Designing a minibinder against GrpE

The site on the protein GrpE poses a problem of fit. It is a largely helical surface where leucine, methionine, valine and phenylalanine lie among polar and charged side chains. A binder has to cover the nonpolar parts closely without cutting charged groups off from water.

Target sequence: MENLRRRTELDIEKAHKFALEKFINELLPVIDSLDRALEVADKANPDMSAMVEGIELTLKSMLDVVRKFGVEVIAETNVPLDPNVHQAIAMVESDDVAPGNVLGIMQKGYTLNGRTIRAAMVTVAKAKA

Starting binder, 85 residues: HSFERDFPFFSRDELERMARHYGVDERDAARLRRRLRRALRELSRAEPDSEEAERLRRRVVRLADRYVAAEALRLGRERRRAANQ

The two are predicted to dock like this:
Amino acid sequence: MENLRRRTELDIEKAHKFALEKFINELLPVIDSLDRALEVADKANPDMSAMVEGIELTLKSMLDVVRKFGVEVIAETNVPLDPNVHQAIAMVESDDVAPGNVLGIMQKGYTLNGRTIRAAMVTVAKAKA
Amino acid sequence: HSFERDFPFFSRDELERMARHYGVDERDAARLRRRLRRALRELSRAEPDSEEAERLRRRVVRLADRYVAAEALRLGRERRRAANQ
Repeated sequence: MENLRRRTELDIEKAHKFALEKFINELLPVIDSLDRALEVADKANPDMSAMVEGIELTLKSMLDVVRKFGVEVIAETNVPLDPNVHQAIAMVESDDVAPGNVLGIMQKGYTLNGRTIRAAMVTVAKAKA
Repeated sequence: HSFERDFPFFSRDELERMARHYGVDERDAARLRRRLRRALRELSRAEPDSEEAERLRRRVVRLADRYVAAEALRLGRERRRAANQ
């Protein structure tokens, strides 16, 4: 009876952890879409300011909630490339960023309680010829 | 060699199919935003491992998908309007 109770408690804990990770993975495409909309809208007509503000506030609210669940954003530049949290997609010449360091963030990455859910897609600096 | 990279975004066809499936259009964006933000506030106050939190997480995902479809349609409309000036 005690072993069955303990196994049942472990199964419930696994289900909660799975549900949380599923939630984060399902929400990431939405976060990416809002990030993209803001990137594009920043070049848009000033008459779009209320739309932009609404998207910004909503994105902040979503990020605040996922951070409460232990999510962290991978988006820092000018740090050494770390394969655990970064996926390099291109090497780009740069005078300002040391060779081998992250130059730009093409898609943000996310960790959940220190475990990578999605690596950031980045460009990496290389020396000028 | 030229490497052009299009970053992920829902295609127009995908957004239109989502909008038809959920029965939303660009006019719904403000309403869906308010409902999504309310659900997010409720989720932030719920006990993380509770059944209520799990229910709210699913509601947030449903609202978020509908909201993105409506906002993308609204943004596309505003861009077409600007381009015709």

All structures and changes in binding described here are computed, and none has been checked by measurement. Each step edits the best design so far, called the reference, and is compared with it. Residues belong to the binder unless marked as the target's.

1. E54S, V61T and V68I together are predicted to bind much more weakly. In the reference, these helix 3 positions differ in role: E54 only grazes target A19, whereas V61 rests on target F23 and E26, and V68 on target V30, S33 and L34. The variant cannot be placed reliably, so a hydroxyl beside target F23 and crowding at position 68 are only possible causes.

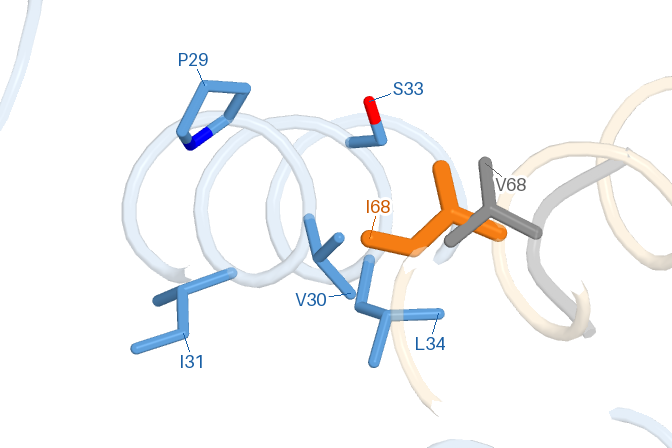
V68I overlaid on the reference pose near target V30, S33 and L34, with the old side chain gray, the new one orange and target residues blue. In every panel, a dashed line is a polar contact in that particular model; some don't hold up in repeat predictions, and the text doesn't count them.

2. With P48E and A82R, predicted affinity rises. Neither original residue has a steady partner. Now E48, in a loop, lies against target F69, and R82, late in helix 3, forms a salt bridge with target D47, although L75 loses target A37. Either new contact could account for the gain. Both edits enter the reference.

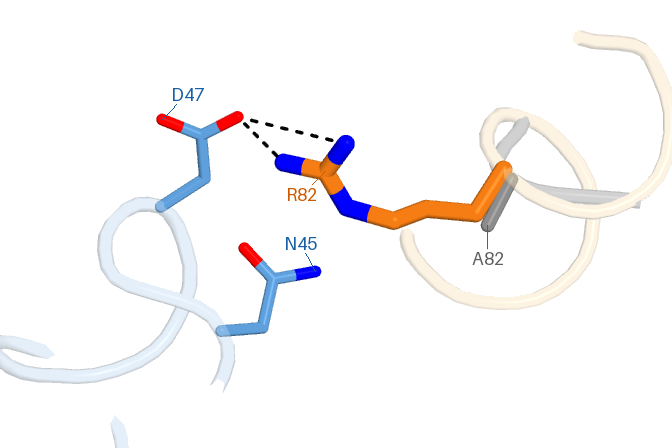
A82R with target N45 and D47.

3. R33K, L36A and Y67P are expected to hurt badly. In the reference, R33 covers target G54, L36 brushes target T58 and M62, and Y67 sits against target L34 and T58. No dependable model of the new complex emerges. Proline is a natural suspect, since it removes the aromatic ring and interrupts backbone hydrogen bonding in helix 3.

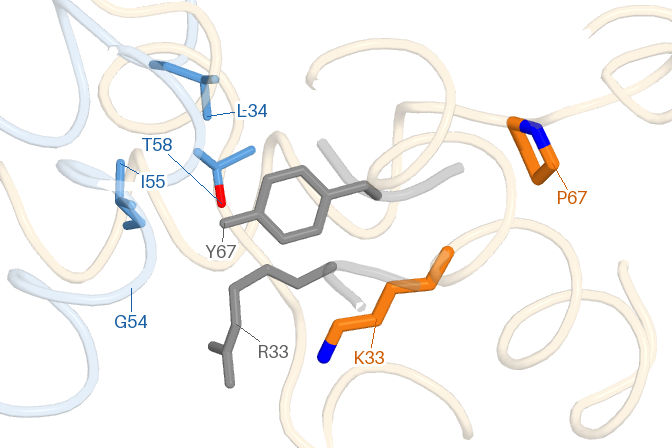
Y67P and R33K overlaid on the reference pose, with target L34, G54, I55 and T58.

4. F9E and V61I are predicted to destabilize the complex greatly. Position 9, which met target S33 and R36 in the starting design, has no steady contact in either the reference or the variant. The binder shifts, and position 61 leaves target F23 and E26 for target K68. R37 loses target T58, L43 loses target V65, and the R82 salt bridge breaks, suggesting that the cost is spread across the interface.

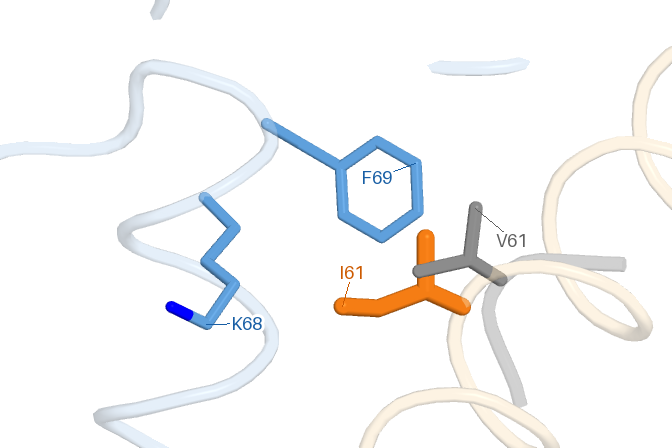
V61I with target K68 and F69, the old binder overlaid on the new pose.

5. Predicted affinity falls steeply with D6R, V60A and Y67W. D6 has no regular partner in the reference, but V60 touches target F23, and Y67 meets target L34 and T58. Alanine may leave a gap and tryptophan may need too much room, though the variant's placement is too uncertain to tell.

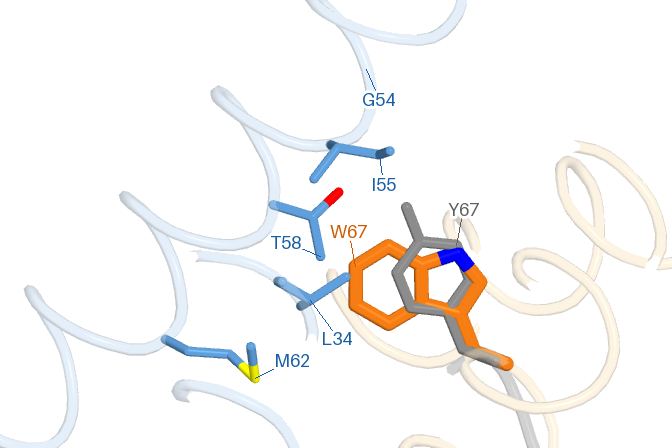
Y67W with target L34, I55, T58 and M62.

6. R57M is predicted to bind more tightly. On helix 3, arginine touches only target F23, while methionine reaches target L20, F23 and F69. A flexible, uncharged side chain plausibly suits this hydrophobic cluster better. Nearby, E54 gains a hydrogen bond to target H16 and contact with target A19. L75 trades target M51 for A37, and the gain comes despite E48 losing target F69 and R82 losing target D47. The reference takes on M57.

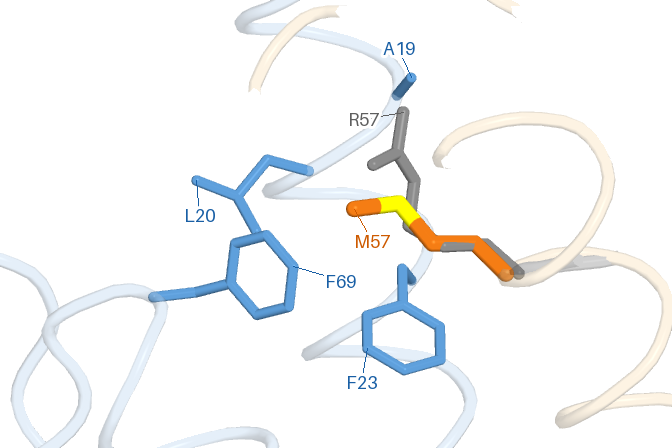
R57M with target A19, L20, F23 and F69.

7. L40D, E48S and E78Y are predicted to be strongly deleterious. Beforehand, L40 on helix 2 nestles against target S61, M62 and V65, E48 touches target K68, and E78 touches target M48. The new contacts cannot be assigned with confidence, but placing a carboxylate against methionine and valine is probably costly.

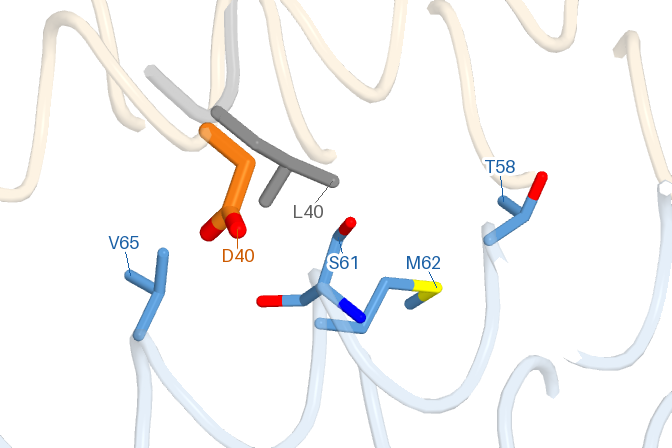
L40D overlaid on the reference pose, with target T58, S61, M62 and V65.

8. F9W and E78Y are predicted to be neutral. Unlike F9, W9 lies against target S33, R36 and A37 and hydrogen bonds to that serine. Y78 keeps the contact with target M48 and adds a hydrogen bond to target N45. The added contacts bring no clear benefit, perhaps because the new bonds merely replace bonds to water. Neither edit is kept.

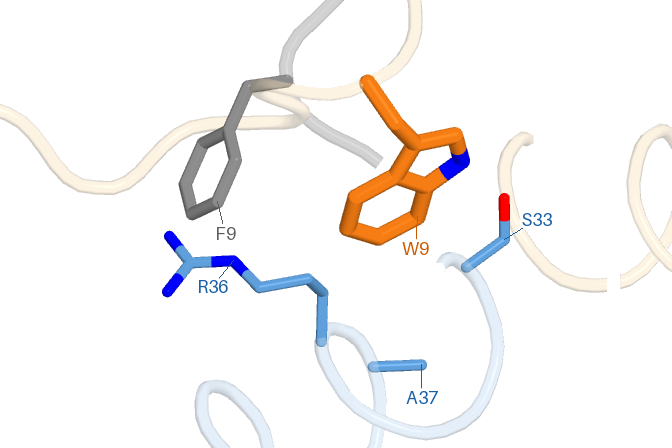
F9W with target S33, R36 and A37, the old binder overlaid on the new pose.

9. With R33E, L40V and A46K, the design is predicted to bind far more weakly. The edits reverse the charge over target G54, shorten the leucine facing target S61, M62 and V65, and put a positive charge near target K68, which A46 only skims. Lost packing or repulsion could be responsible, but there is no trustworthy structure to decide between them.

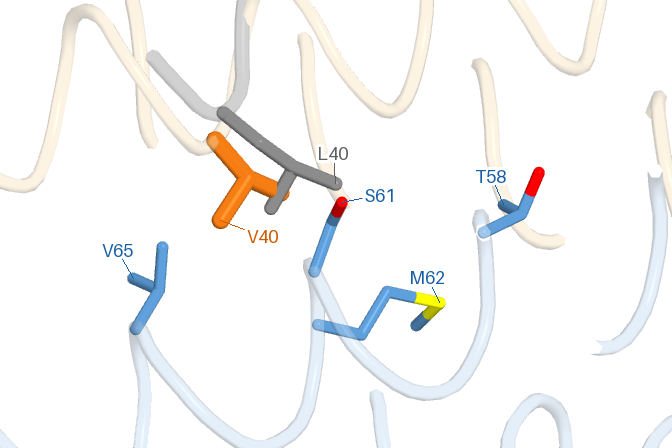
L40V overlaid on the reference pose, with target T58, S61, M62 and V65.

10. H1S leaves predicted affinity about the same. Neither residue at the amino terminus holds on to the target, which fits the outcome, although L75 regains target M51 elsewhere. The reference stands.

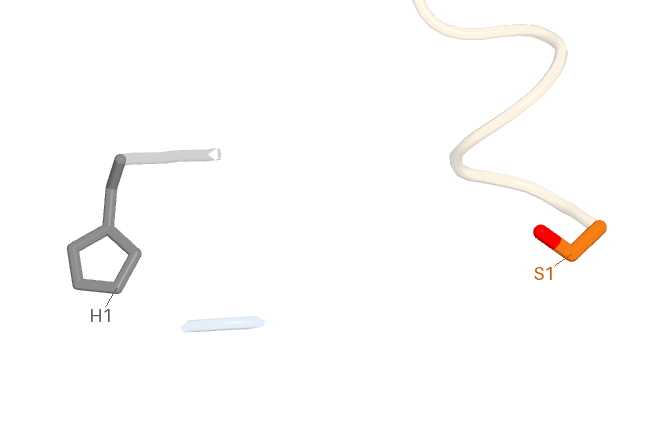
H1S, with the old binder overlaid on the new pose and no target residue close enough to draw.

11. F3M is expected to make little difference. This loop position has no lasting contact with either side chain. Distant contacts rearrange, with L75 exchanging target A37 for M51 and V68 losing target S33, among other changes. The edit is not retained.

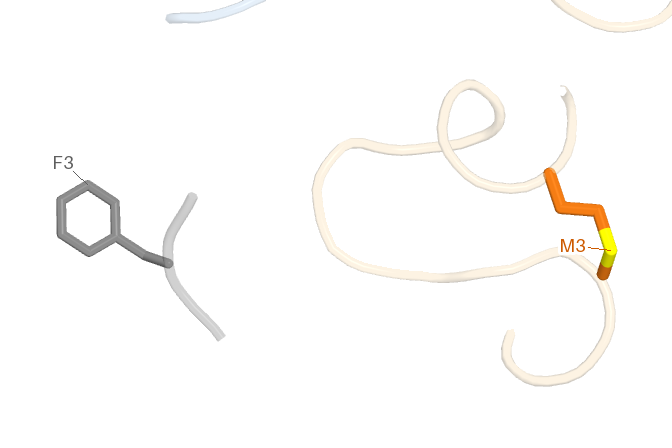
F3M, with the old binder overlaid on the new pose and no target residue within drawing range.

12. L36Y, M57F and A64I are predicted to destabilize the complex severely. In the reference, L36 lightly touches target T58 and M62, M57 fits among target L20, F23 and F69, and A64 faces target V30. Each replacement is bulkier, so overpacking is a reasonable inference, though the variant has no well-defined binding mode.

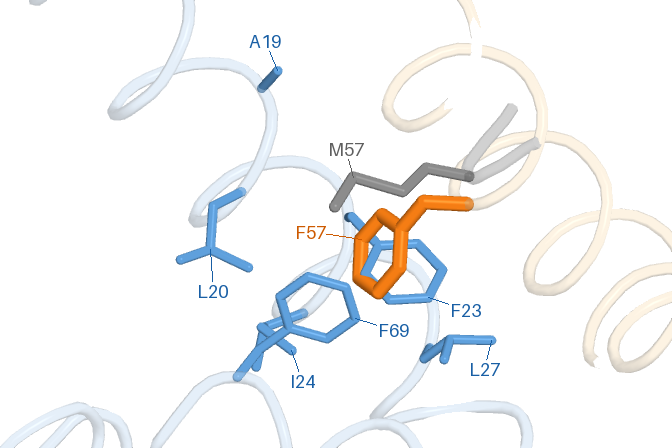
M57F overlaid on the reference pose, with target L20, F23, L27 and F69.

13. R37A and R82E are predicted to be neutral together. Alanine gives up the contact of R37 with target T58. R82, which by now pairs with target D42, becomes a like charge beside it but hydrogen bonds to target N45. That bond, along with E48 regaining target F69 and L75 regaining target M51, may offset the losses. The reference keeps both arginines.

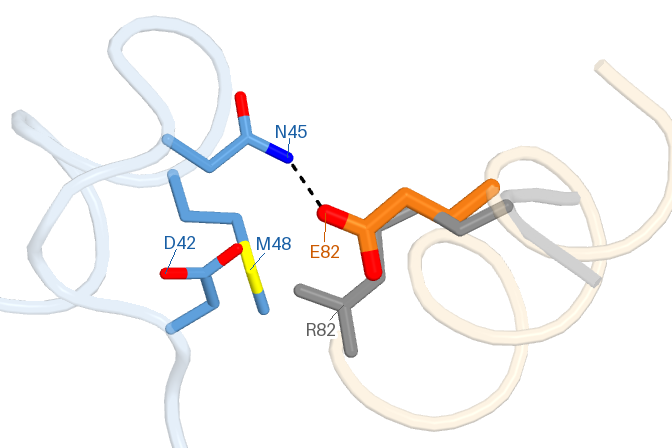
R82E with target D42, N45 and M48.

14. Predicted affinity falls with R33Y, L40M and V61I. Y33 still covers target G54, M40 keeps target S61 and M62 but loses V65, and I61 adds target L27 to F23 and E26. Elsewhere, Y67 loses target L34 and P8 loses target R36. The new shapes may seat the helices less well, but no single edit can be blamed.

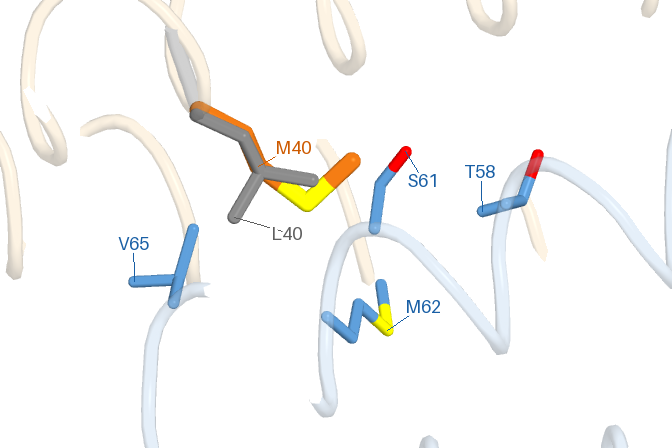
L40M with target T58, S61, M62 and V65.

15. R5P, S44G and E71V are expected to help. Position 5 remains without a steady partner, and G44 preserves the backbone hydrogen bond to target K68. V71 meets target I55 as glutamate did, but brings no charge to that nonpolar surface, a plausible source of the gain that is not tested alone. Nearby, R74 gains a hydrogen bond to the backbone of target D47, and L75 reaches target A41. All three edits join the reference.

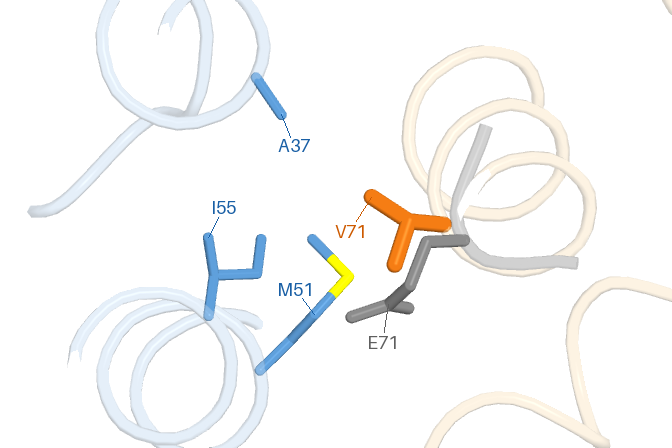
E71V with target A37, M51 and I55.

16. F7E and R37V leave predicted binding essentially unchanged. Position 7 only brushes target V40 before and after. R37 touches target T58 and hydrogen bonds to target S61, while valine scarcely reaches either, suggesting that these contacts contribute little. The reference stays as it is.

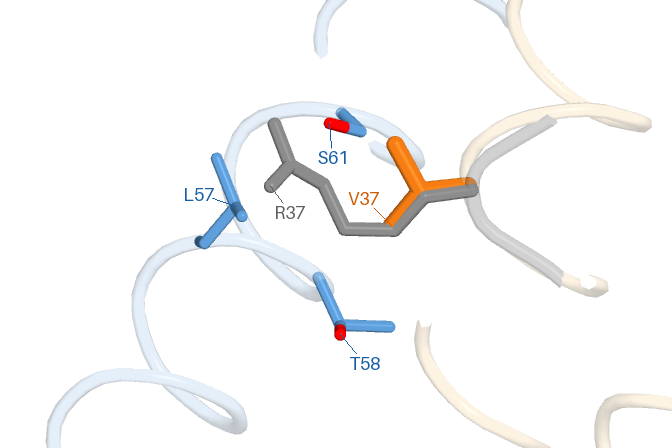
R37V with target L57, T58 and S61.

17. R37L is predicted to be neutral. Leucine exchanges the contacts with target T58 and S61 for one with target L57, apparently an even trade. The edit is not carried forward.

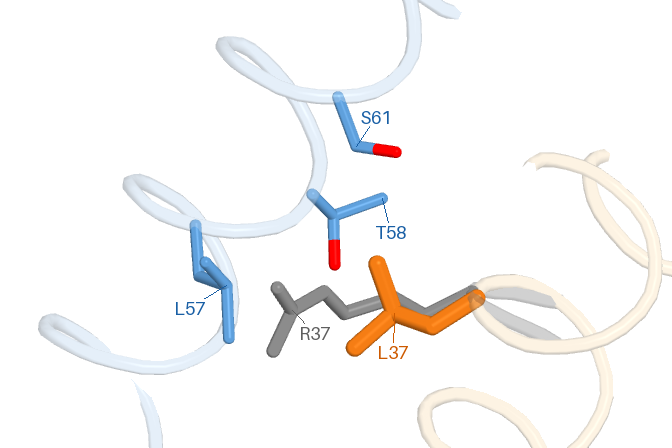
R37L with target L57, T58 and S61.

18. L40F, L43W and M57I are predicted to be highly deleterious. F40 loses target S61 but adds L27 and V66, and W43 adds target L20 to F23, V65 and F69. I57, however, retains only target F23. L36 also loses target T58 and M62, and G44 loses its bond to target K68. The large rings may prop helix 2 away, while branched isoleucine may lack the reach of methionine.

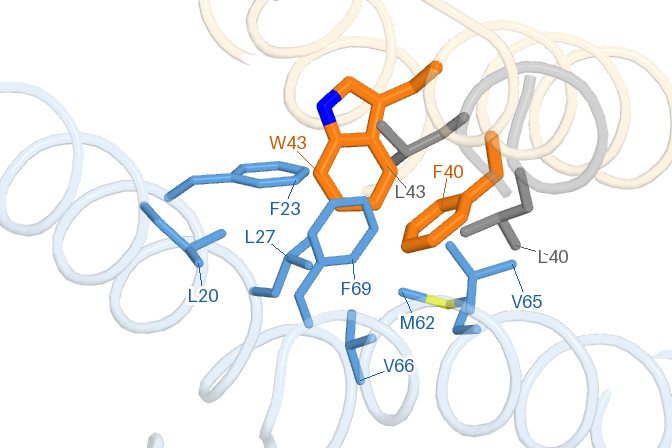
L40F and L43W with target L20, F23, L27, M62, V65, V66 and F69.

19. R45I and A64L are expected to hurt greatly. R45 only just reaches target K68 in the reference, whereas A64 sits directly against target V30. The variant cannot be positioned reliably. Together with step 12, this suggests little room at position 64, although neither enlargement is tested alone.

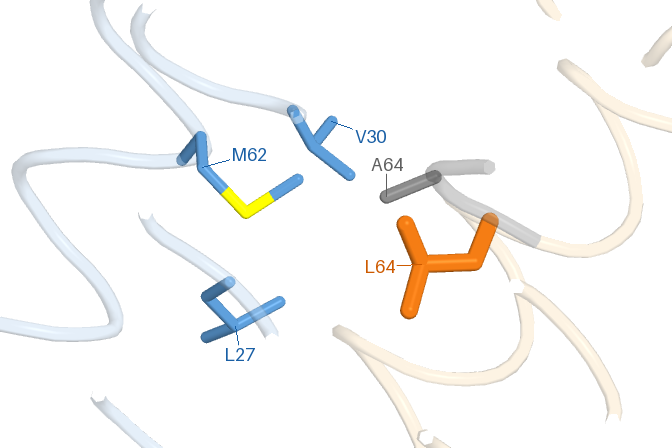
A64L overlaid on the reference pose, with target L27, V30 and M62.

The best design is the reference from step 15. It carries R5P, S44G, P48E, R57M, E71V and A82R, has a confidently modelled interface, and is predicted to bind much more tightly than the starting binder.

Final sequence: HSFEPDFPFFSRDELERMARHYGVDERDAARLRRRLRRALRELGRAEEDSEEAERLMRRVVRLADRYVAAVALRLGRERRRRANQ

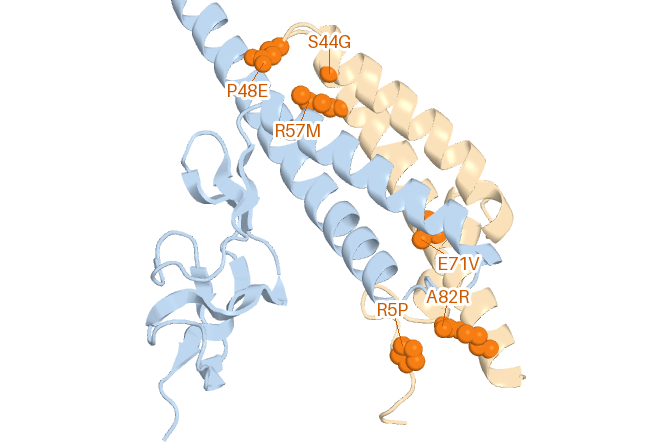
The whole final complex, with the target pale blue, the binder pale orange and side chains that differ from the start as orange spheres.

The predictions favor a closely fitted nonpolar face on binder helices 2 and 3. The clearest preference is for methionine over arginine at position 57, against target L20, F23 and F69. Evidence from combined edits supports keeping leucines at 40 and 43 against target V65 and its neighbors, valines at 60 and 61 over target F23, and small A64, aromatic Y67 and compact V68 around target V30 and L34. It also suggests a nonpolar residue at 71, beside target I55.

Polar contacts flank this face: D49 and E54 with target H16, the backbone at 44 and 46 with target K68, and R74 with the backbone of target D47. Positions 1, 3 and 37 tolerate the replacements tried. The predictions disfavor designs that introduce charge at 40, proline within helix 3, or extra bulk at 40, 43 and 64. At this site, matching the shape appears to matter more than adding contacts.